User: The target is the ADF-H domain-containing protein from Streptomyces.
Target sequence: MSSHMSVDDTCVSAFRELKGKREVNTVIYRLTDALDTCVVERQGNLTHDELLSALPAHEPRLVVHDLAFAMADGARRNRILLISWLPRGINPRHEAANDHARAALLESLDGSPLSVRATDLAELDYHRLVSGARAGALRRSVPGSMSGSTVSMGQTSALGDGAQSASSRRSV
Starting binder sequence: SEEERLRRIVREVYRELGRLDRKTEDVEEIRRRLERFIERVLREEGADLEGLIKAARELNHYPEIVDYFERLRIRFRRR

Co-folded model of the target and the binder:
């Protein structure tokens, strides 16, 4: 059996603390050294600068983060993000394992968080994330998408109308 | 240091805003409760509002918190 990825039971309960009970805004997940198990590294109520400081420069992570922001009219909004932190220069085996953990985690979670893939901290700048969330530019994470790698904010439509004409792509 | 203390306070205000955002959608209730929280923190910590505004701007991630501090500053000056 290759590619086996276990999701520790604490991963699901930590997500429920965030989404269901709404007691925390962040869960940081990591892989064990064997790259075969996804575990909770940290959960809590982190400020954005604390979140960025918690991401190691040379190791991947998965983060579920409840992004809180204001719309232009002052209305408050929350959007749950699933962030794949994949810093540049990491071992491709660790990157692949992180992507497998993401897929396994998504199968265990109840919901469809918005997908974010970042290779440096500038891509996780608070204002950039809020801009993407306001504009509806972030895509929902779906189990069939291993990396969720798609064009991020600033995506240009192919024929100026990049609409899905009867495509089989679905948002849950 | 005083800088670190002020940043800690700004982070606590941000956490409280987030907690309120997660529990209610009433914007006026959030504003009222957060402002009372900030007033309590200022009293208990002895921090001045100008120092907190400077710290909040330096953190650069929290424009909403700067706005709340600015509104409190205006209210206090009108007294």
């Amino acid at each position: 059996m290759s590619s086996h990825m276990s999701v520790d039971d604490t991963c699901v309960s930590a997500f429920r603390e965030l989404k269901g009970k709404r007691e925390v805004n962040t869960v940081i997940y990591r892989l064990t050294d064997a790259l075969d198990t996804c575990v909770v590294e940290r959960q809590g109520n982190l400020t954005h600068d604390e979140l960025l400081s918690a991401l190691p420069a040379h190791e991947p992570r998965l983060v579920v983060h409840d992004l809180a922001f204001a719309m232009a009219d002052g209305a408050r909004r929350n959007r749950i993000l699933l962030i794949s932190w994949l810093p540049r220069g990491i071992n491709p085996r660790h990157e692949a394992a992180n992507d497998h953990a993401r897929a396994a985690l998504l199968e265990s979670l109840d919901g469809s968080p918005l997908s974010v893939r970042a290779t440096d901290l500038a891509e996780l700048d608070y204002h950039r994330l809020v801009s993407g969330a306001r504009a509806g530019a972030l895509r929902r994470s779906v189990p069939g998408s291993m990396s969720g790698s798609t064009v991020s904010m600033g995506q240009t439509s192919a024929l100026g109308d990049g609409a899905q004409s009867a495509s089989s792509r679905r948002s849950v | 240091s005083e800088e670190e203390r002020l940043r800690r306070i700004v982070r606590e205000v941000y956490r409280e805003l987030g907690r309120l955002d997660r529990k209610t959608e009433d914007v006026e209730e959030i504003r009222r409760r957060l402002e009372r929280f900030i007033e309590r923190v200022l009293r208990e910590e002895g921090a001045d509002l100008e120092g907190l505004i400077k710290a909040a701007r330096e953190l650069n991630h929290y424009p909403e918190i700067v706005d709340y501090f600015e509104r409190l500053r205006i209210r206090f000056r009108r007294r």
The structures and binding effects discussed here are all computed, not measured, and only experiments could confirm them. The first trial is H61L, in a binder loop. How does it fare?

Expert: H61L is predicted to diminish binding, so the starting design remains the running best. Before the swap, H61 lies against target residues H48, D49 and Y126. The model finds no dependable placement for L61, so its new contacts can't be read. A likely reason is that leucine lacks histidine's aromatic ring and polarity, both of which suit that mixed surface.

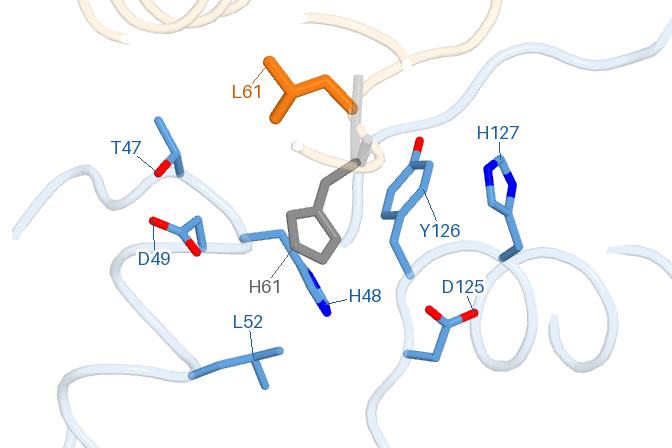
H61L in close-up, with the old side chain in gray, the new one in orange and target residues including H48, D49 and Y126 in blue. Throughout, dashed lines are the polar contacts of just the one model drawn; a bond that most other predictions lack is treated as absent in the text.

User: What about H61E, made together with E12R in helix 1?

Expert: The pair is predicted to be deleterious, and neither swap is kept. E12 has no steady target contact beforehand, while H61 has the three neighbors just described. Neither new side chain is placed reliably. At position 61, a negative glutamate would probably sit poorly near the target's equally negative D49, but the trial can't divide the blame between the two swaps.

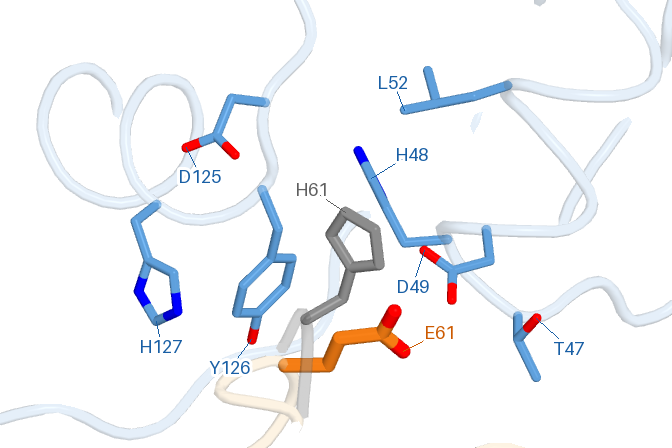
H61E in close-up, with target residues H48, D49 and Y126 among those drawn.

User: Next is D21R, in helix 1. What does reversing that charge do?

Expert: Computed binding goes down, and D21 stays. In the running best, D21 packs against the target's R76 and forms a salt bridge with it. The model offers no trustworthy position for R21, but the chemistry suggests a reason: two positive arginines should repel each other where opposite charges had paired.

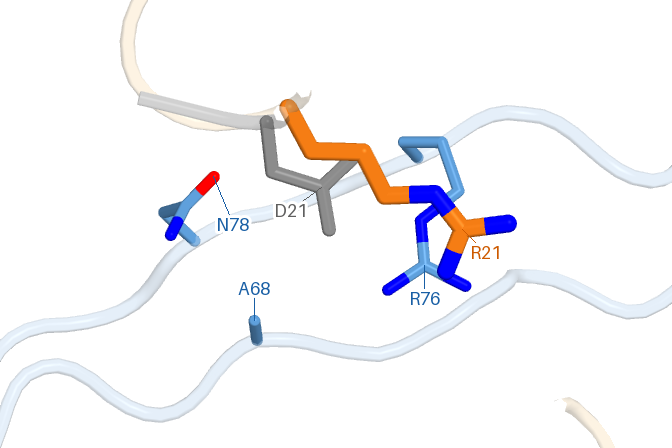
D21R laid onto the earlier design's pose, near target residues A68, R76 and N78.

User: Then K23G in helix 1 is tried with E64Q in helix 4. Does that pair help?

Expert: No, predicted affinity falls, and both swaps are dropped. K23 has no steady contact with the target at this stage, whereas E64 forms a salt bridge with the target's R76. Glutamine is uncharged and can't replace that salt bridge, which may contribute to the drop. Neither new residue is placed with confidence, and the effects of the two swaps remain tangled.

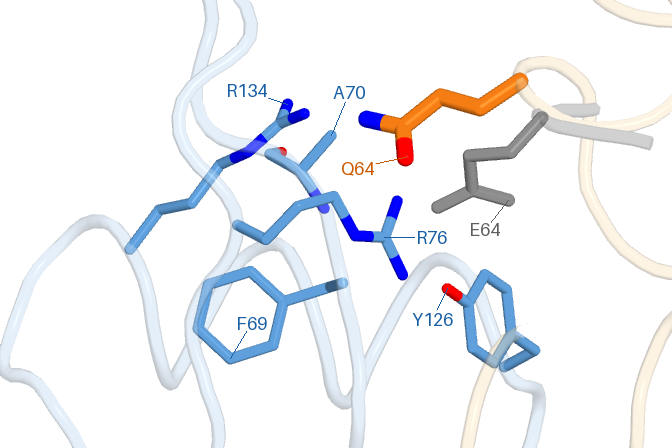
E64Q laid onto the earlier design's pose, with R76 and Y126 among the target residues drawn.

User: How about Y14H in helix 1, combined with I30L in helix 2?

Expert: The double swap is less likely to bind, by the model, so Y14 and I30 remain. Y14 packs on the target's T47, while I30 only grazes R76. Histidine's smaller ring may cover T47 less well, though the new side chains have no reliable placement and I30L could also matter.

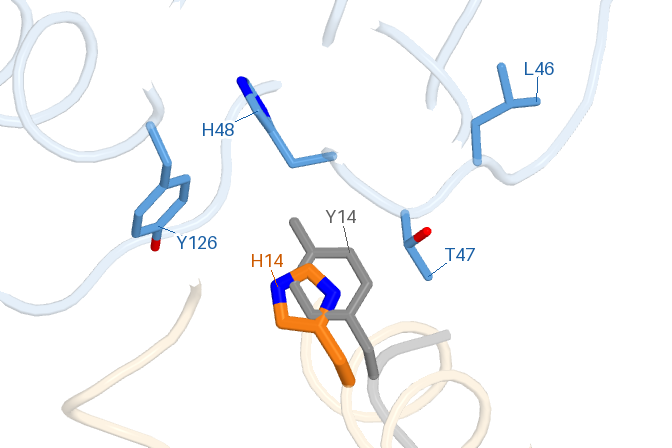
Y14H in close-up, with target residues T47, H48 and Y126 among those shown.

User: L17D puts a charge in helix 1. What happens there?

Expert: L17D is predicted to boost binding, and it is carried forward into the running best. L17 makes only marginal contact with the target's R76; D17 forms a salt bridge with it. Opposite charges plausibly account for the gain. Elsewhere, binder Y68 picks up a hydrogen bond to R76, while R15 loses one to the backbone of the target's N45.

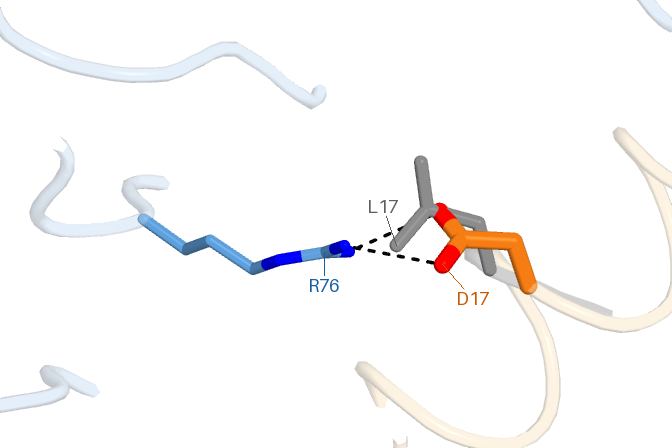
L17D in close-up, beside target residue R76.

User: With D17 in place, R19Y and D21Q are made together, both in helix 1. Better or worse?

Expert: Better: predicted affinity rises, and both swaps join the running best. R19 has no steady target contact, and Y19 just brushes the target's E23. D21 gives up its charge pairing with target R76 and R170, but Q21 hydrogen-bonds to R76, N78 and the backbone of R77. Glutamine's neutral, polar side chain may suit this varied stretch better than a charge does. Still, the whole pose shifts, and the trial doesn't isolate either swap.

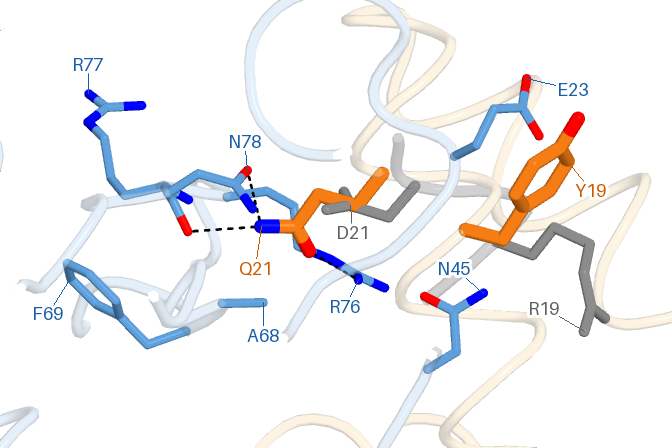
R19Y and D21Q in close-up, with target residues E23, R76, R77 and N78 among those drawn.

User: Now D17A removes the recently added charge, while I30Y adds an aromatic ring in helix 2. What does the model say?

Expert: Computed binding goes up by a large margin, and both swaps are kept. A17 no longer touches the target steadily, so the salt bridge to R76 is gone. Y30 packs on R76, as I30 did. An aromatic ring can stack well against arginine, which may help compensate. In addition, Q21 now packs on the target's A68, and N60 hydrogen-bonds to D125 and H127. The pair's gain can't be assigned to either swap alone.

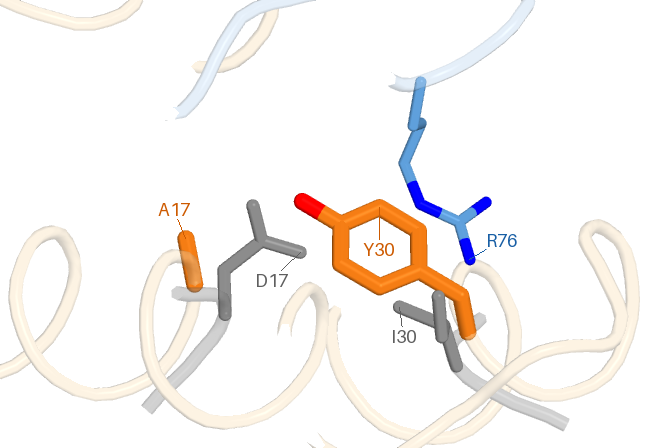
D17A and I30Y in close-up, around target residue R76.

User: Two more rings come next: V27F in helix 2 and L59Y in helix 3. Do they add anything?

Expert: They are predicted to be strongly deleterious, so the running best keeps V27 and L59. F27 does pack on the target's R76, which V27 barely reaches. But Y59 only skims D49, where L59 had packed, and contacts from Y14 to T47, Q21 to A68 and N60 to D125 disappear. The added bulk may disturb the fit, though this trial alone doesn't show which swap is at fault.

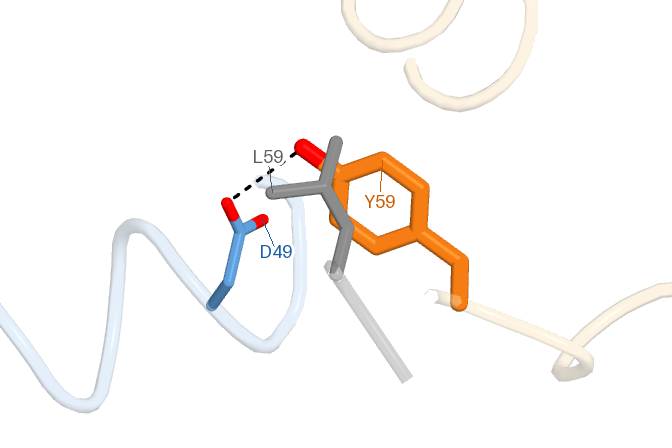
L59Y in close-up, beside target residue D49, from the trial that also carries V27F.

User: Then L59Y is tested by itself. Does it behave differently?

Expert: Hardly: on its own, L59Y is still predicted to diminish binding greatly, and L59 stays. So this swap is enough to cause a large predicted loss without V27F. Locally that looks odd, because Y59 packs on the target's D49 and gains a hydrogen bond to it. The same three contacts made by Y14, Q21 and N60 are lost, however, so tyrosine's extra size probably costs more across the interface than it earns at D49.

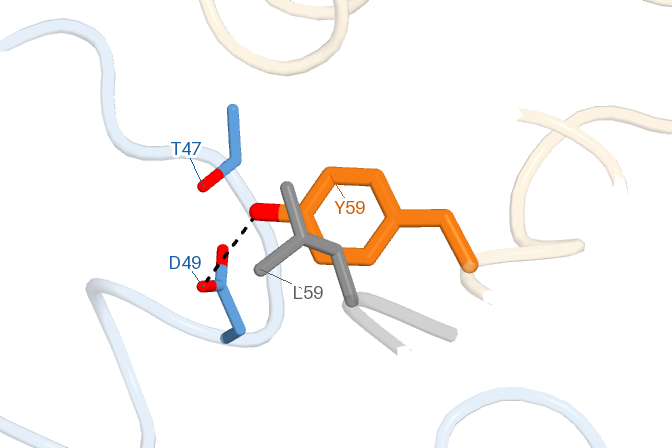
L59Y as a single swap in close-up, with target residues T47 and D49.

User: What about R22F in helix 1 with Y62V in the loop?

Expert: Predicted affinity falls sharply, and neither swap is adopted. Binder R22 hydrogen-bonds to the target's N45 and to the backbone of the target's own R22, while Y62 packs on A68 and Y126. Phenylalanine's side chain can't form such hydrogen bonds, and valine has no ring to lay on Y126. Either loss could matter; the new side chains aren't reliably placed, and the swaps aren't separated.

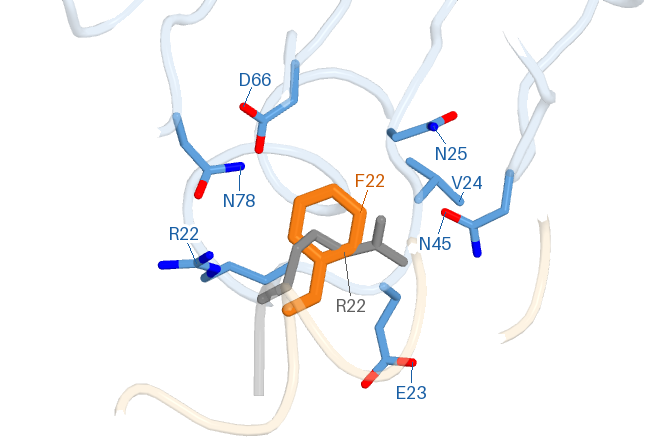
R22F in close-up, with target residues R22, N25 and N45 among those drawn.

User: Next, N60T in the loop is paired with E64S in helix 4. How does that turn out?

Expert: It is far less likely to bind, by the model, and N60 and E64 remain. N60's hydrogen bonds to the target's D125 and H127 vanish, and T60 finds no steady contact. E64 now only grazes A70, and S64 touches nothing steadily. Threonine is shorter than asparagine, so it may not reach the same partners. Contacts from Q21, L59 and H61 also weaken, but the pair leaves the cause shared.

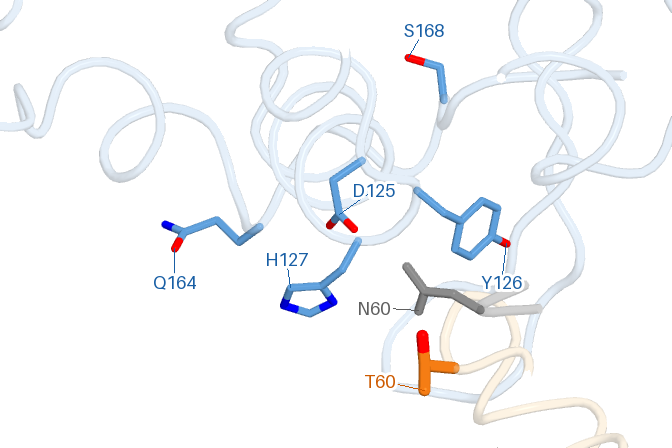
N60T in close-up, with target residues D125, Y126 and H127 among those shown.

User: And N60F, as a single swap?

Expert: This one is also predicted to be highly deleterious, and N60 is retained. F60 packs on the target's H48 and Y126, but the hydrogen bonds to D125 and H127 are gone. The binder's pose shifts, and Y14 and H61 both come off T47. Here a large nonpolar ring seems a poor substitute for a compact polar side chain, even with new packing.

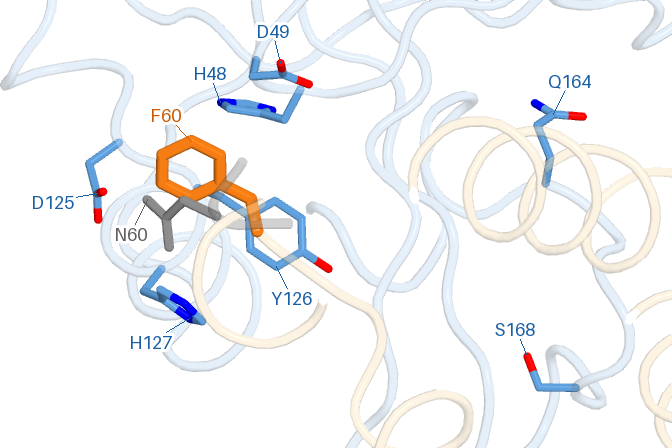
N60F in close-up, with target residues H48, D125, Y126 and H127 among those drawn.

User: V27W places a large ring in helix 2. Does the extra surface pay off?

Expert: V27W is predicted to be about neutral, so the running best keeps V27. W27 packs on the target's R76, where V27 barely made contact. The added packing doesn't translate into a clear predicted gain, and the listed contacts don't explain why.

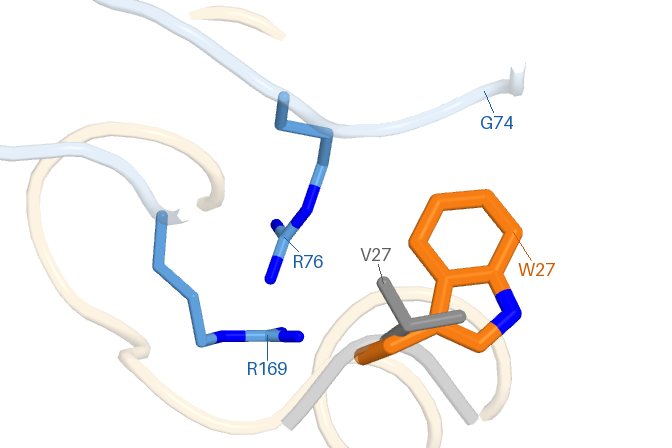
V27W in close-up, with target residues G74, R76 and R169.

User: Q21E in helix 1 restores a negative charge, alongside D26G in a loop. What is the effect?

Expert: Computed binding goes down steeply, and both swaps are rejected. E21 gains salt bridges to the target's R76 and R169, but gives up Q21's hydrogen bonds to N78 and the backbones of F69 and R77, plus its packing on A68. The pose shifts, and Y30 leaves R76. A charge may favor the arginines at the expense of the neutral strand surface, although D26G, which ends a slight contact with R76, may contribute.

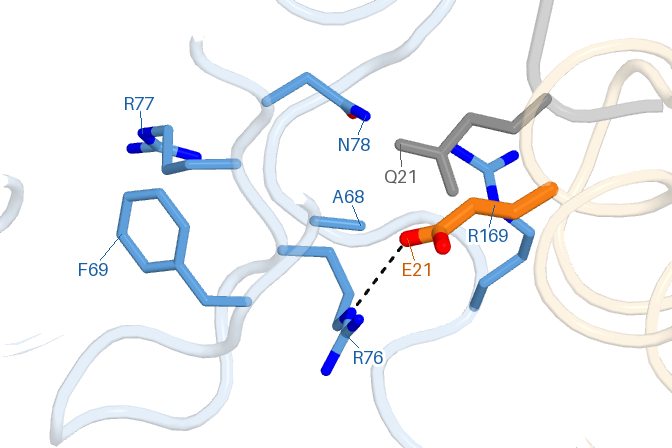
Q21E in close-up, with target residues A68, R76, N78 and R169 among those drawn.

User: How does R15P do, in the middle of helix 1?

Expert: Badly: it is predicted to diminish binding by a wide margin, so R15 stays. R15 packs on the target's N45 and forms a salt bridge with E50. Proline carries no charge to pair with E50, and it usually disrupts a helix as well. The model can't place P15 dependably.

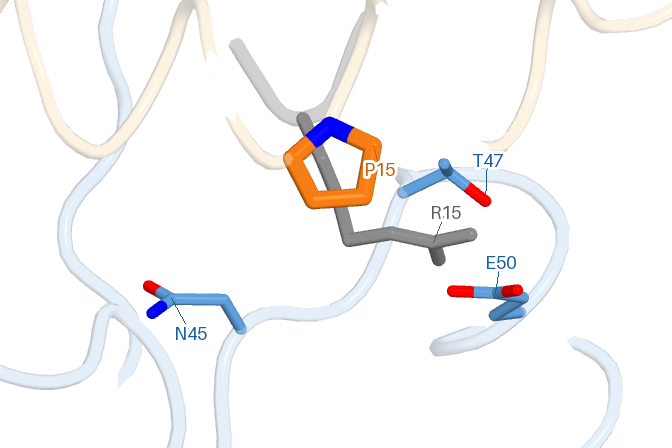
R15P in close-up, with target residues N45, T47 and E50.

User: And Y14L with R22D, both in helix 1?

Expert: The pair is expected to bind much more weakly, and the running best is unchanged. Y14 packs on the target's T47, and binder R22 hydrogen-bonds to N45 and the backbone of target R22. Aspartate is shorter and oppositely charged, so it probably can't recreate arginine's contacts. Leucine also removes the ring at position 14, and with no reliable placement for either residue, the two effects stay mixed.

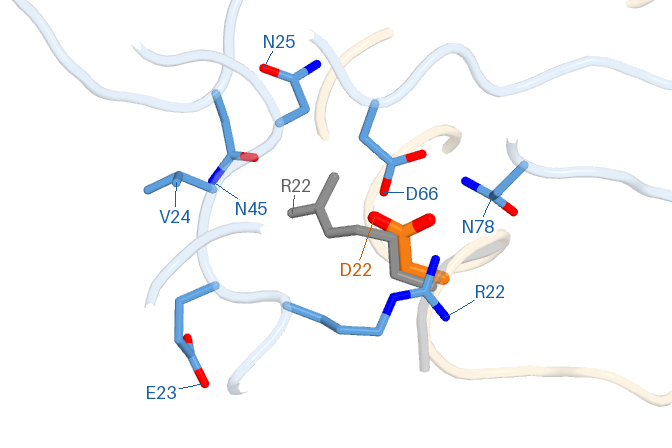
R22D laid onto the earlier design's pose, with target residues R22, N25 and N45 among those shown.

User: Which design is best overall, then?

Expert: It is the one reached with D17A/I30Y. Compared with the start, it carries L17A, R19Y, D21Q and I30Y, and it is predicted to bind far better.
Final binder sequence: SEEERLRRIVREVYREAGYLQRKTEDVEEYRRRLERFIERVLREEGADLEGLIKAARELNHYPEIVDYFERLRIRFRRR

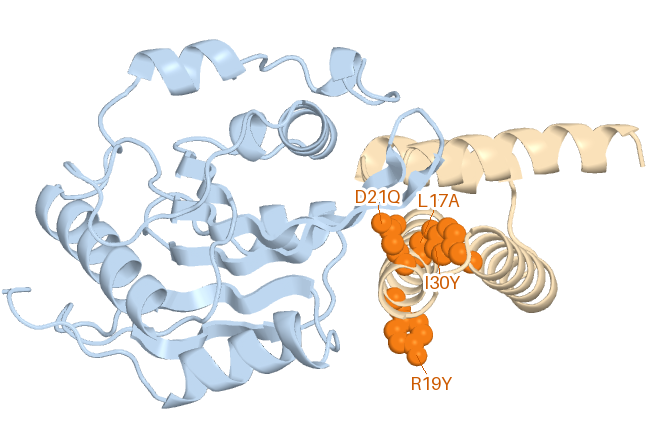
The whole final complex, with the target in pale blue, the binder in pale orange and the side chains that differ from the start as orange spheres.

User: So what does this target want from a binder?

Expert: The predictions favor a polar, closely fitted helix 1, supported by a compact loop. Position 21 wants a neutral, polar glutamine across the strand residues A68 to N78; arginine fares worse there, and acids look weaker, though the evidence on acids comes from paired swaps. R15 should stay positive to meet E50, and proline should be avoided. Arginine at 22 and tyrosine at 14 look valuable, but they were changed only alongside other residues.

In the loop, N60 suits D125 and H127, and a bulky ring there is predicted to be costly. H61 favors an aromatic, polar side chain over leucine. L59 should stay compact and nonpolar, since tyrosine disrupts contacts elsewhere. Around R76, Y30 is a promising partner, though it arrived with A17, and extra bulk at 27 brings no clear gain. The broader lesson is to judge a swap by the whole interface: a new salt bridge or ring can still accompany a large predicted loss.